The target is an arylsulfate sulfotransferase-like protein from Hyphomicrobiales, and the sequence used here may be just one domain of it. The site is a mostly helical surface bordered by loops, and the binder is a helical miniprotein of 94 residues. All structures and outcomes here are a computer model's assessment of the interface, with nothing measured at the bench.

Target sequence: MKSPVVKRSIVVAGHKTSVSLEEAFWNGMKEISGLRNMTLSELVGEIDGNRQQGNLSSAIRLFVLDYFKSRAMAAIQAEKVPAQ

Starting binder: SEEEEEELEEEIEYEVKKLSKKQLRQLLRQSKKLKKLAKAAEKNIEKELKKVKKKKKKEEDEEEEEELEDTLRMIRMEKRLASVIIRQVRKVMS

This is the structural model for those sequences.
């Protein structure tokens, strides 16, 4: 089964940036941005601004994976789940 | 290492045994989703690494390659974690 990569143009810090992610990662980004009451562009900008190196798509992938890891770990280690 | 994986598996086994049926079903669902995402990202990063290695030009390409390898390592750790969780949950539920 294939997980197609979807390319989108996102405005980050006032300029257009092209981001390619699997559809499931775009859905994860929508979920997180909704929970934080921010736009997708604002969330991408925050991820981009908090890293000093690496490509943006990879940074976003790791961010989304960490979100789902935290949800999985919440069922196991309530005391050790990061507050974020 | 084999020793680190054994410690992780023992820790997960200990905690999974304490969970209710509802918690186990939720954990299994979330862990399967995590594994699926990690596998998809792994596949695409591996493809990207192959392209970067074939296009090697200068210092910029070596830095990109190193960053992609680091990313791949982190993704594989997430995949391994998810696999361990799934295995332990299935043992308890069977």
């Amino acid at each position: 089964m294939k997980s197609p990569v979807v390319k989108r143009s996102i405005v980050v810090a006032g300029h257009k940036t092209s981001v390619s992610l699997e559809e499931a990662f775009w859905n994860g980004m929508k979920e997180i941005s909704g929970l934080r009451n921010m736009t997708l562009s604002e969330l991408v900008g925050e991820i981009d601004g908090n890293r000093q190196q690496g490509n943006l798509s990879s940074a976003i992938r790791l961010f989304v994976l960490d979100y789902f890891k935290s949800r999985a770990m919440a069922a196991i280690q309530a005391e050790k789940v990061p507050a974020q | 290492s084999e020793e680190e994986e054994e410690e992780l598996e023992e820790e997960i086994e200990y905690e999974v045994k304490k969970l209710s049926k509802k918690q186990l079903r939720q954990l299994l669902r979330q862990s399967k989703k995590l594994k699926k995402l990690a596998k998809a990202a792994e596949k695409n990063i591996e493809k990207e690494l192959k392209k970067v290695k074939k296009k090697k030009k200068k210092e910029e390409d070596e830095e990109e390659e190193e960053e992609l390898e680091d990313t791949l390592r982190m993704i594989r750790m997430e995949k391994r974690l998810a696999s361990v969780i799934i295995r332990q949950v299935r043992k308890v539920m069977s």

Each mutant is built from and compared with the parent, the best design up to that point.

Binder Ala38, in the second helix, only grazes target Leu65. What happens with lysine in place of Ala38?

Result: Predicted affinity falls steeply, and no reliable pose emerges. A long, charged side chain probably cannot fit against this leucine.

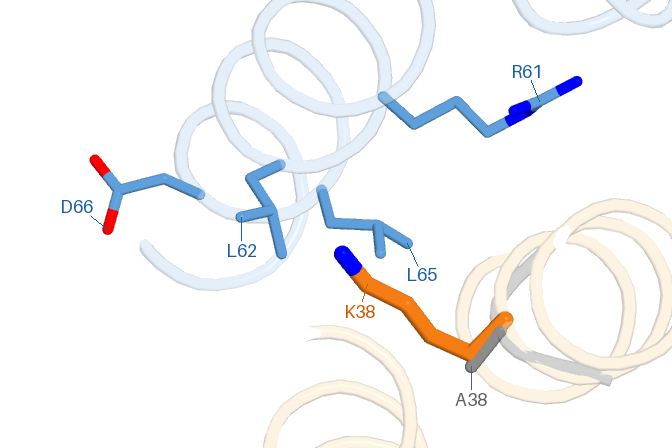
Lysine in place of Ala38, overlaid on the parent's pose near target Arg61, Leu62, Leu65 and Asp66, with the old side chain gray, the new one orange and target residues blue. The close-ups each come from a single predicted structure, whose polar contacts are dashed; the description keeps to bonds found in a majority of the models.

How does phenylalanine in place of Ala38 fare beside the same target Leu65?

Result: It is predicted to destabilize the complex severely, again leaving the pose uncertain. Since charged and nonpolar replacements both fail, size is the likely problem.

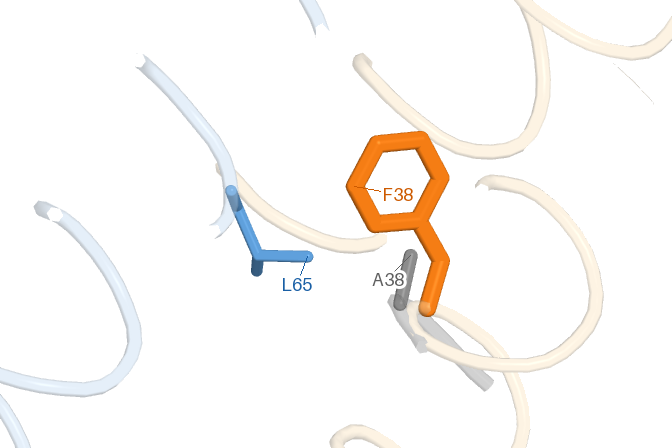
Phenylalanine in place of Ala38, with target Leu65.

In the third helix, binder Glu67 rests against target Gln53 and Gly54, hydrogen bonding to the glycine's backbone. What does aspartate in place of Glu67 do?

Result: It is predicted to improve binding, and the mutant becomes the parent. Asp67 hydrogen bonds to the backbone of target Gly54 and Asn55, while binder Leu19 gains contact with target Ile76. The shorter side chain plausibly holds its carboxylate at a better distance from the loop.

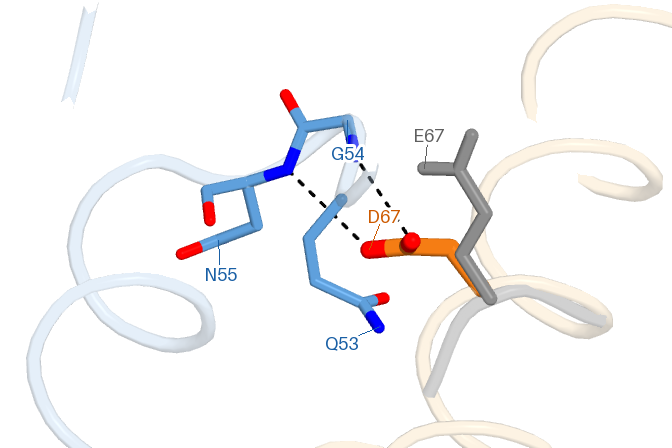
Aspartate in place of Glu67, with target Gln53, Gly54 and Asn55.

Binder Ala40 skims target Ser3 and Glu22, Ala41 sits against target Phe25, and Asn44 hydrogen bonds to target Glu22. What follows from asparagine in place of Ala40, arginine in place of Ala41 and glutamate in place of Asn44?

Result: The mutant underperforms badly in silico and has no trustworthy pose. Arginine may crowd target Phe25, and glutamate may repel target Glu22, but the mutations' effects cannot be separated.

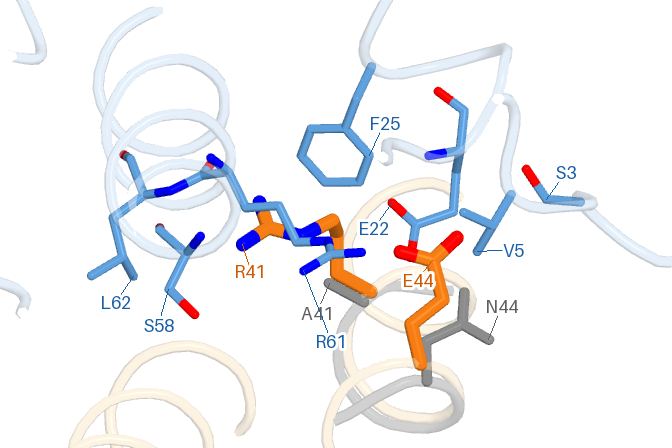
Arginine in place of Ala41 and glutamate in place of Asn44, overlaid on the parent's pose near target Ser3, Glu22 and Phe25.

Binder Lys18, in the first helix, has no lasting contact with the target. Does aspartate in place of Lys18 matter?

Result: Predicted affinity holds level, and the parent stays. Asp18 also makes no stable contact, which likely explains why reversing the charge is tolerated.

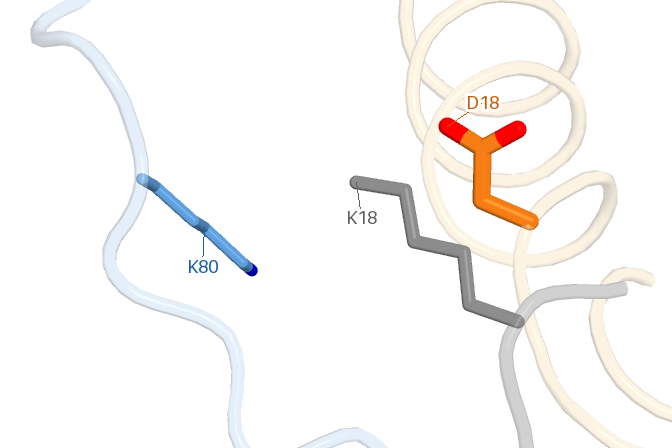
Aspartate in place of Lys18, with target Lys80.

Binder Glu78, in the third helix, lies against target Lys69 and near the negatively charged target Asp66. What about phenylalanine in place of Glu78?

Result: This mutation is predicted to stabilize the complex and is carried forward. The ring settles against target Leu65, Asp66 and Lys69. The gain probably comes from removing repulsion with the aspartate and covering the leucine.

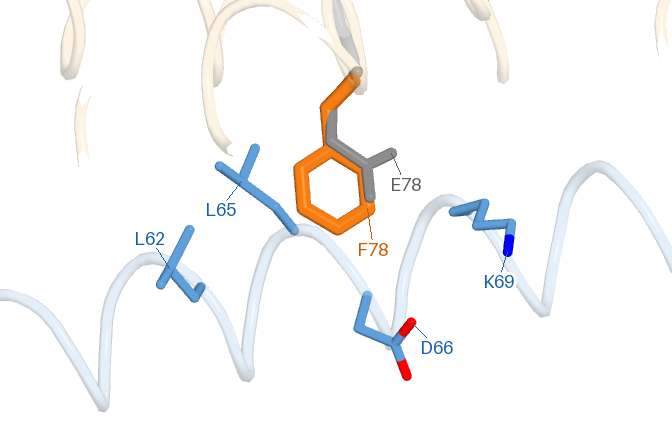
Phenylalanine in place of Glu78, with target Leu62, Leu65, Asp66 and Lys69.

Binder Ile12, in the first helix, brushes target Ile76. What comes of tyrosine in place of Ile12?

Result: It is expected neither to help nor to hurt, so the parent stands. Tyr12 reaches target Met73 and Ile76, but extra contact at this edge seems to count for little.

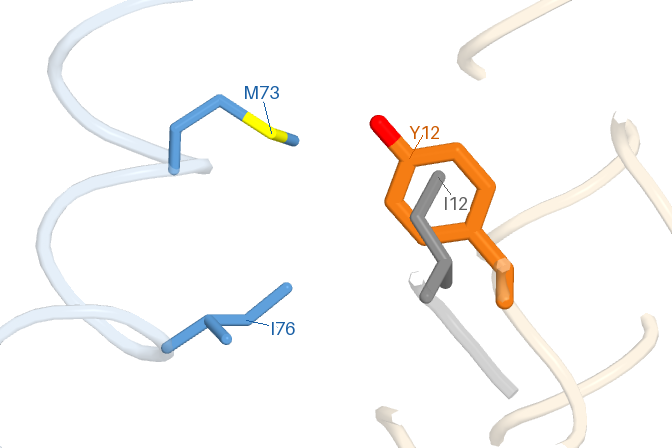
Tyrosine in place of Ile12, with target Met73 and Ile76.

In the second helix, binder Leu27 leans on target Ala72 and Ile76. How does tryptophan in place of Leu27 compare?

Result: The mutant ties with the parent in silico and is set aside. Trp27 keeps those contacts, adds target Met73 and hydrogen bonds to the backbone of target Ala72. Why this brings no gain is unclear.

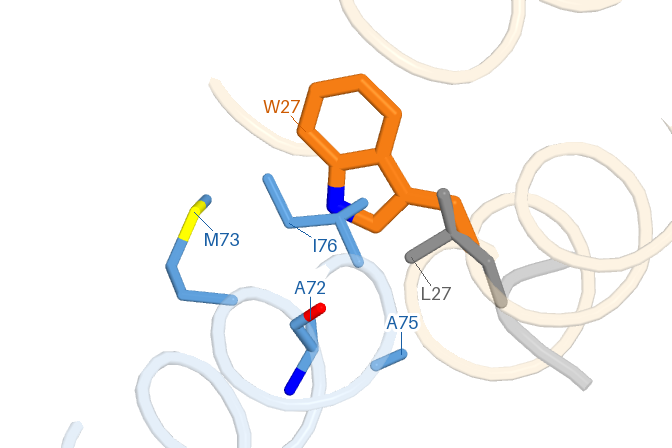
Tryptophan in place of Leu27, with target Ala72, Met73, Ala75 and Ile76.

Binder Gln23 grazes target Ala78, Leu27 meets target Ala72 and Ile76, and Met74 lies on target Leu62. What is the effect of asparagine in place of Gln23, valine in place of Leu27 and lysine in place of Met74?

Result: Predicted affinity rises, and all three mutations enter the parent. Asn23 has no persistent contact, and Val27 nestles against target Ala75 and Ile76. Lys74 still covers target Leu62 and adds a hydrogen bond to target Gln53. Lysine's nonpolar stem and polar tip may suit this boundary, though no single mutation can take the credit.

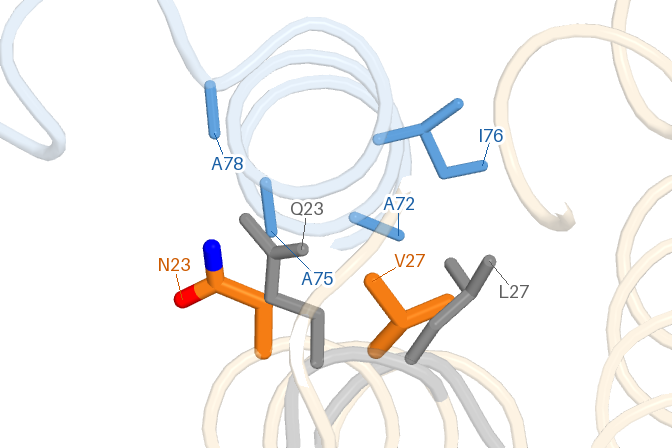
Valine in place of Leu27 and asparagine in place of Gln23, with target Ala72, Ala75, Ile76 and Ala78.

Binder Leu19, in a loop, contacts target Ile76, Ala41 meets target Phe25, and Phe78 covers target Leu65, Asp66 and Lys69. What happens with tyrosine in place of Leu19, glycine in place of Ala41 and tyrosine in place of Phe78?

Result: The combination is predicted to impair binding and is dropped. Tyr19 hydrogen bonds to the backbone of target Ile76, and Tyr78 to target Asp66, but Gly41 hardly reaches target Phe25. Binder Ile85 loses target Ile76, and binder Lys43 comes near the like-charged target Lys2. Glycine may weaken both packing and helix, though it is not tested alone.

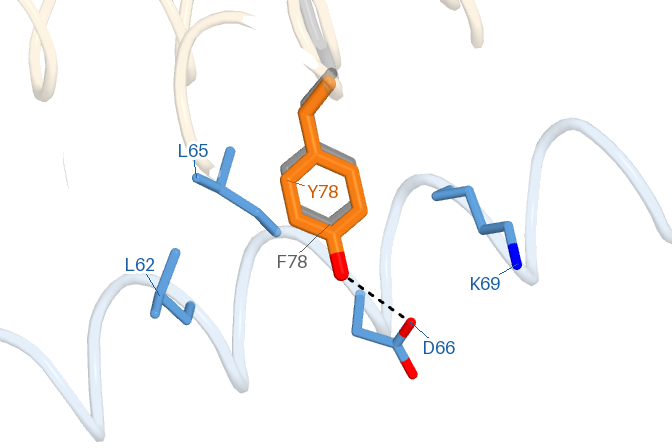
Tyrosine in place of Phe78, with target Leu62, Leu65, Asp66 and Lys69.

With the parent's Phe78 lying across target Leu65, Asp66 and Lys69, what does histidine in place of Phe78 do?

Result: Predicted binding is about the same, and phenylalanine stays. His78 still meets target Leu65 and Lys69 and hydrogen bonds to target Asp66, suggesting that a polar ring serves equally well.

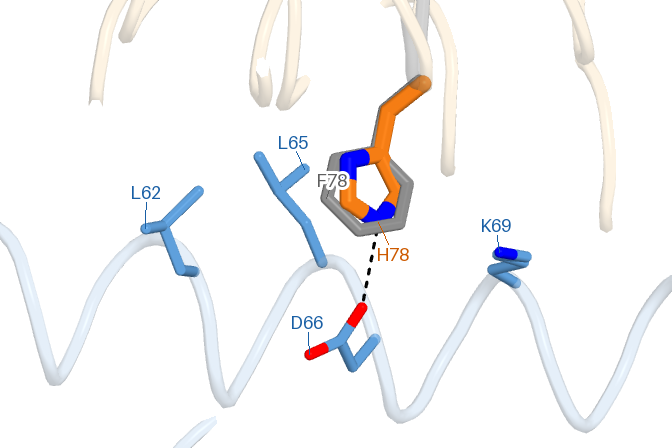
Histidine in place of Phe78, with target Leu62, Leu65, Asp66 and Lys69.

Binder Ile12 has only its glancing contact with target Ile76. How does arginine in place of Ile12 fare?

Result: It performs like the parent in silico and is not kept. Arg12 finds no steady partner, while binder Tyr14 picks up target Met73 and Ile76 and binder Glu15 loses that isoleucine. The first helix appears able to rearrange its contacts at little cost.

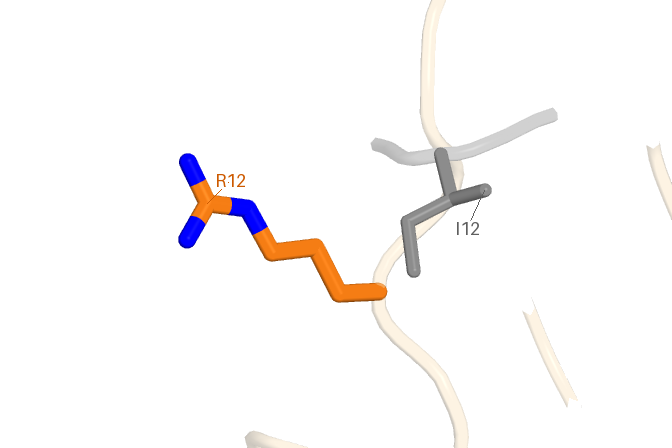
Arginine in place of Ile12, with the parent overlaid on the mutant's pose.

Binder Ile45, in the second helix, just reaches target Ser58 and Arg61. What about valine in place of Ile45?

Result: Predicted affinity is essentially unchanged, leaving the parent in place. Val45 rests against target Arg61, a contact that seems to add little.

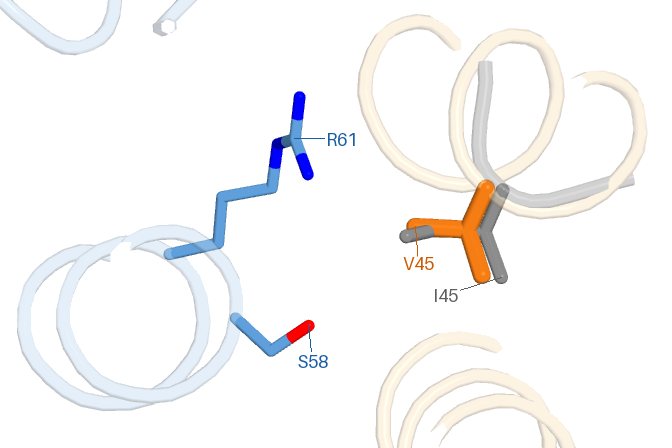
Valine in place of Ile45, with target Ser58 and Arg61.

Binder Gln26 skims target Ala75, Lys33 lies on target Phe68 and forms a salt bridge with target Glu31, and Lys43 brushes target Met1. What comes of leucine in place of Gln26, glutamate in place of Lys33 and alanine in place of Lys43?

Result: The predicted stability of the complex holds steady, and none is adopted. Leu26 contacts target Ala75, and Ala43 has no lasting contact. Glu33 stays on target Phe68 and pairs with target Arg71, so one salt bridge may simply substitute for another.

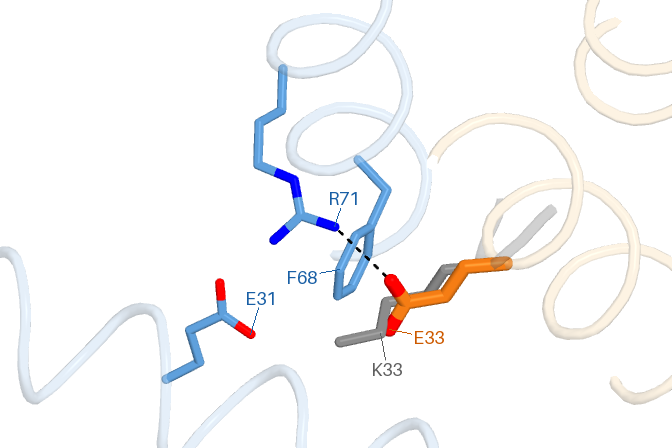
Glutamate in place of Lys33, with target Glu31, Phe68 and Arg71.

Binder Phe78 spans target Leu65, Asp66 and Lys69. How does isoleucine in place of Phe78 compare?

Result: The two are on a par in silico, and the parent remains. Ile78 contacts just target Leu65, which binder Ile75 now also reaches. Phenylalanine, histidine and isoleucine all meet that leucine without bringing a negative charge near target Asp66, which may matter more than having a ring.

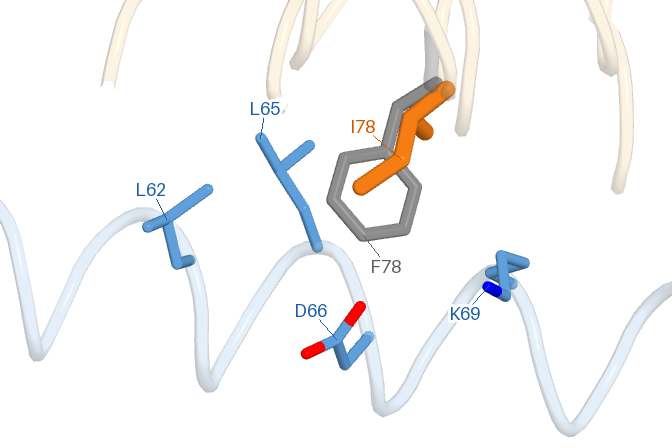
Isoleucine in place of Phe78, with target Leu62, Leu65, Asp66 and Lys69.

Binder Leu81, in the third helix, lies along target Lys69. What does aspartate in place of Leu81 do?

Result: No real change in binding is predicted, so leucine stays. Asp81 forms a salt bridge with target Lys69, but binder Ile85 loses target Ile76 and binder Lys33 loses target Glu31. The gains and losses may cancel.

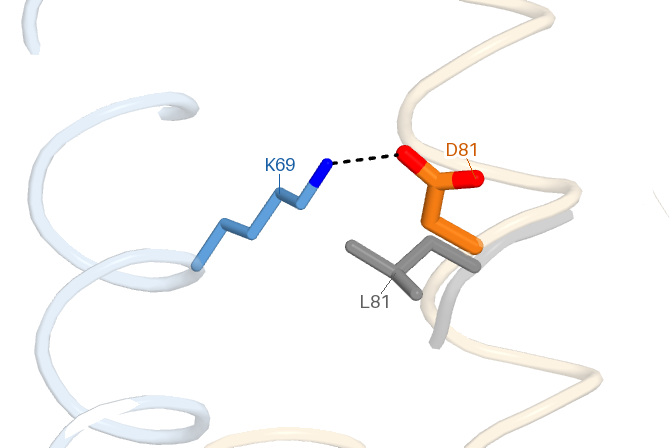
Aspartate in place of Leu81, with target Lys69.

Binder Lys33 meets target Glu31 and Phe68, Leu34 sits among target Leu65, Phe68 and Lys69, and Asp67 hydrogen bonds to target Gln53, Gly54 and Asn55. What follows from methionine in place of Lys33, tyrosine in place of Leu34 and threonine in place of Asp67?

Result: Together they are expected to hurt greatly, and the parent is retained. Met33 loses the salt bridge, Tyr34 keeps the leucine's partners, and Thr67 merely touches target Gly54, without the hydrogen bonds. Binder Gln30, Asn44 and Thr71 lose contacts too. The lost grip on the loop is a plausible cause, as is tyrosine's bulk, but neither is isolated.

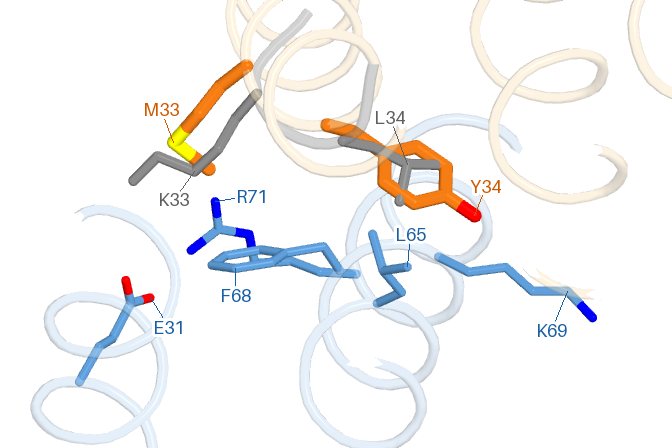
Tyrosine in place of Leu34 and methionine in place of Lys33, with target Glu31, Leu65, Phe68, Lys69 and Arg71.

Binder Ile45 lightly touches target Ser58 and Arg61. What is the effect of threonine in place of Ile45?

Result: Predicted affinity stays about where it was, and the mutation is not kept. Thr45 makes no consistent contact. Like the valine mutant, this suggests that the position contributes little.

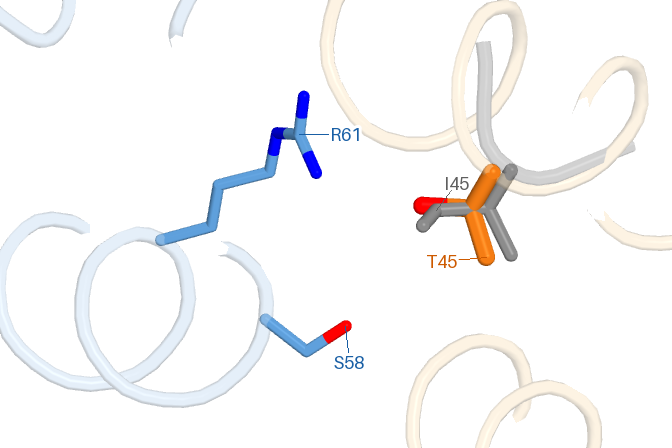
Threonine in place of Ile45, with target Ser58 and Arg61.

The best design overall carries Asn23, Val27, Asp67, Lys74 and Phe78. It far outperforms the starting binder in silico, and its interface is predicted with confidence.

Final binder: SEEEEEELEEEIEYEVKKLSKKNLRQVLRQSKKLKKLAKAAEKNIEKELKKVKKKKKKEEDEEEEEDLEDTLRKIRMFKRLASVIIRQVRKVMS

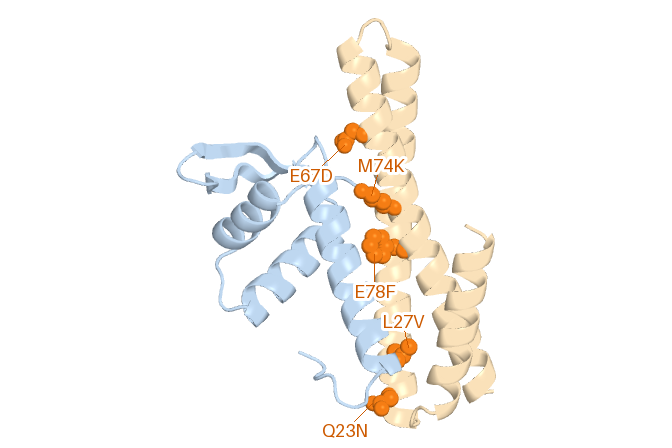
The final complex, with the target pale blue, the binder pale orange and side chains that differ from the start as orange spheres.

For this target, the predictions favor a nonpolar core with polar anchors at its edges. Binder Leu34, Leu37 and Ala41 cover the surface formed by target Phe25, Leu65 and Phe68, while Val16, Leu19, Val27 and Ile85 gather around target Ile76. Binder position 78 does well with an uncharged side chain that reaches target Leu65, whether phenylalanine, histidine or isoleucine. At the target's Gln53 to Asn55 loop, aspartate is preferred to glutamate at binder position 67, with Thr71 and Lys74 also hydrogen bonding to target Gln53. Binder Asn44 provides another anchor at target Ser3 and Glu22.

Binder positions 12, 18 and 45 tolerate the changes tried, and added contacts at the rim do not by themselves raise predicted affinity. The predictions argue against a large side chain at binder position 38 and a negative charge at position 78. They also suggest caution with binder Leu34, Ala41, Asn44 and Asp67, although the evidence against replacing these comes only from combined mutations.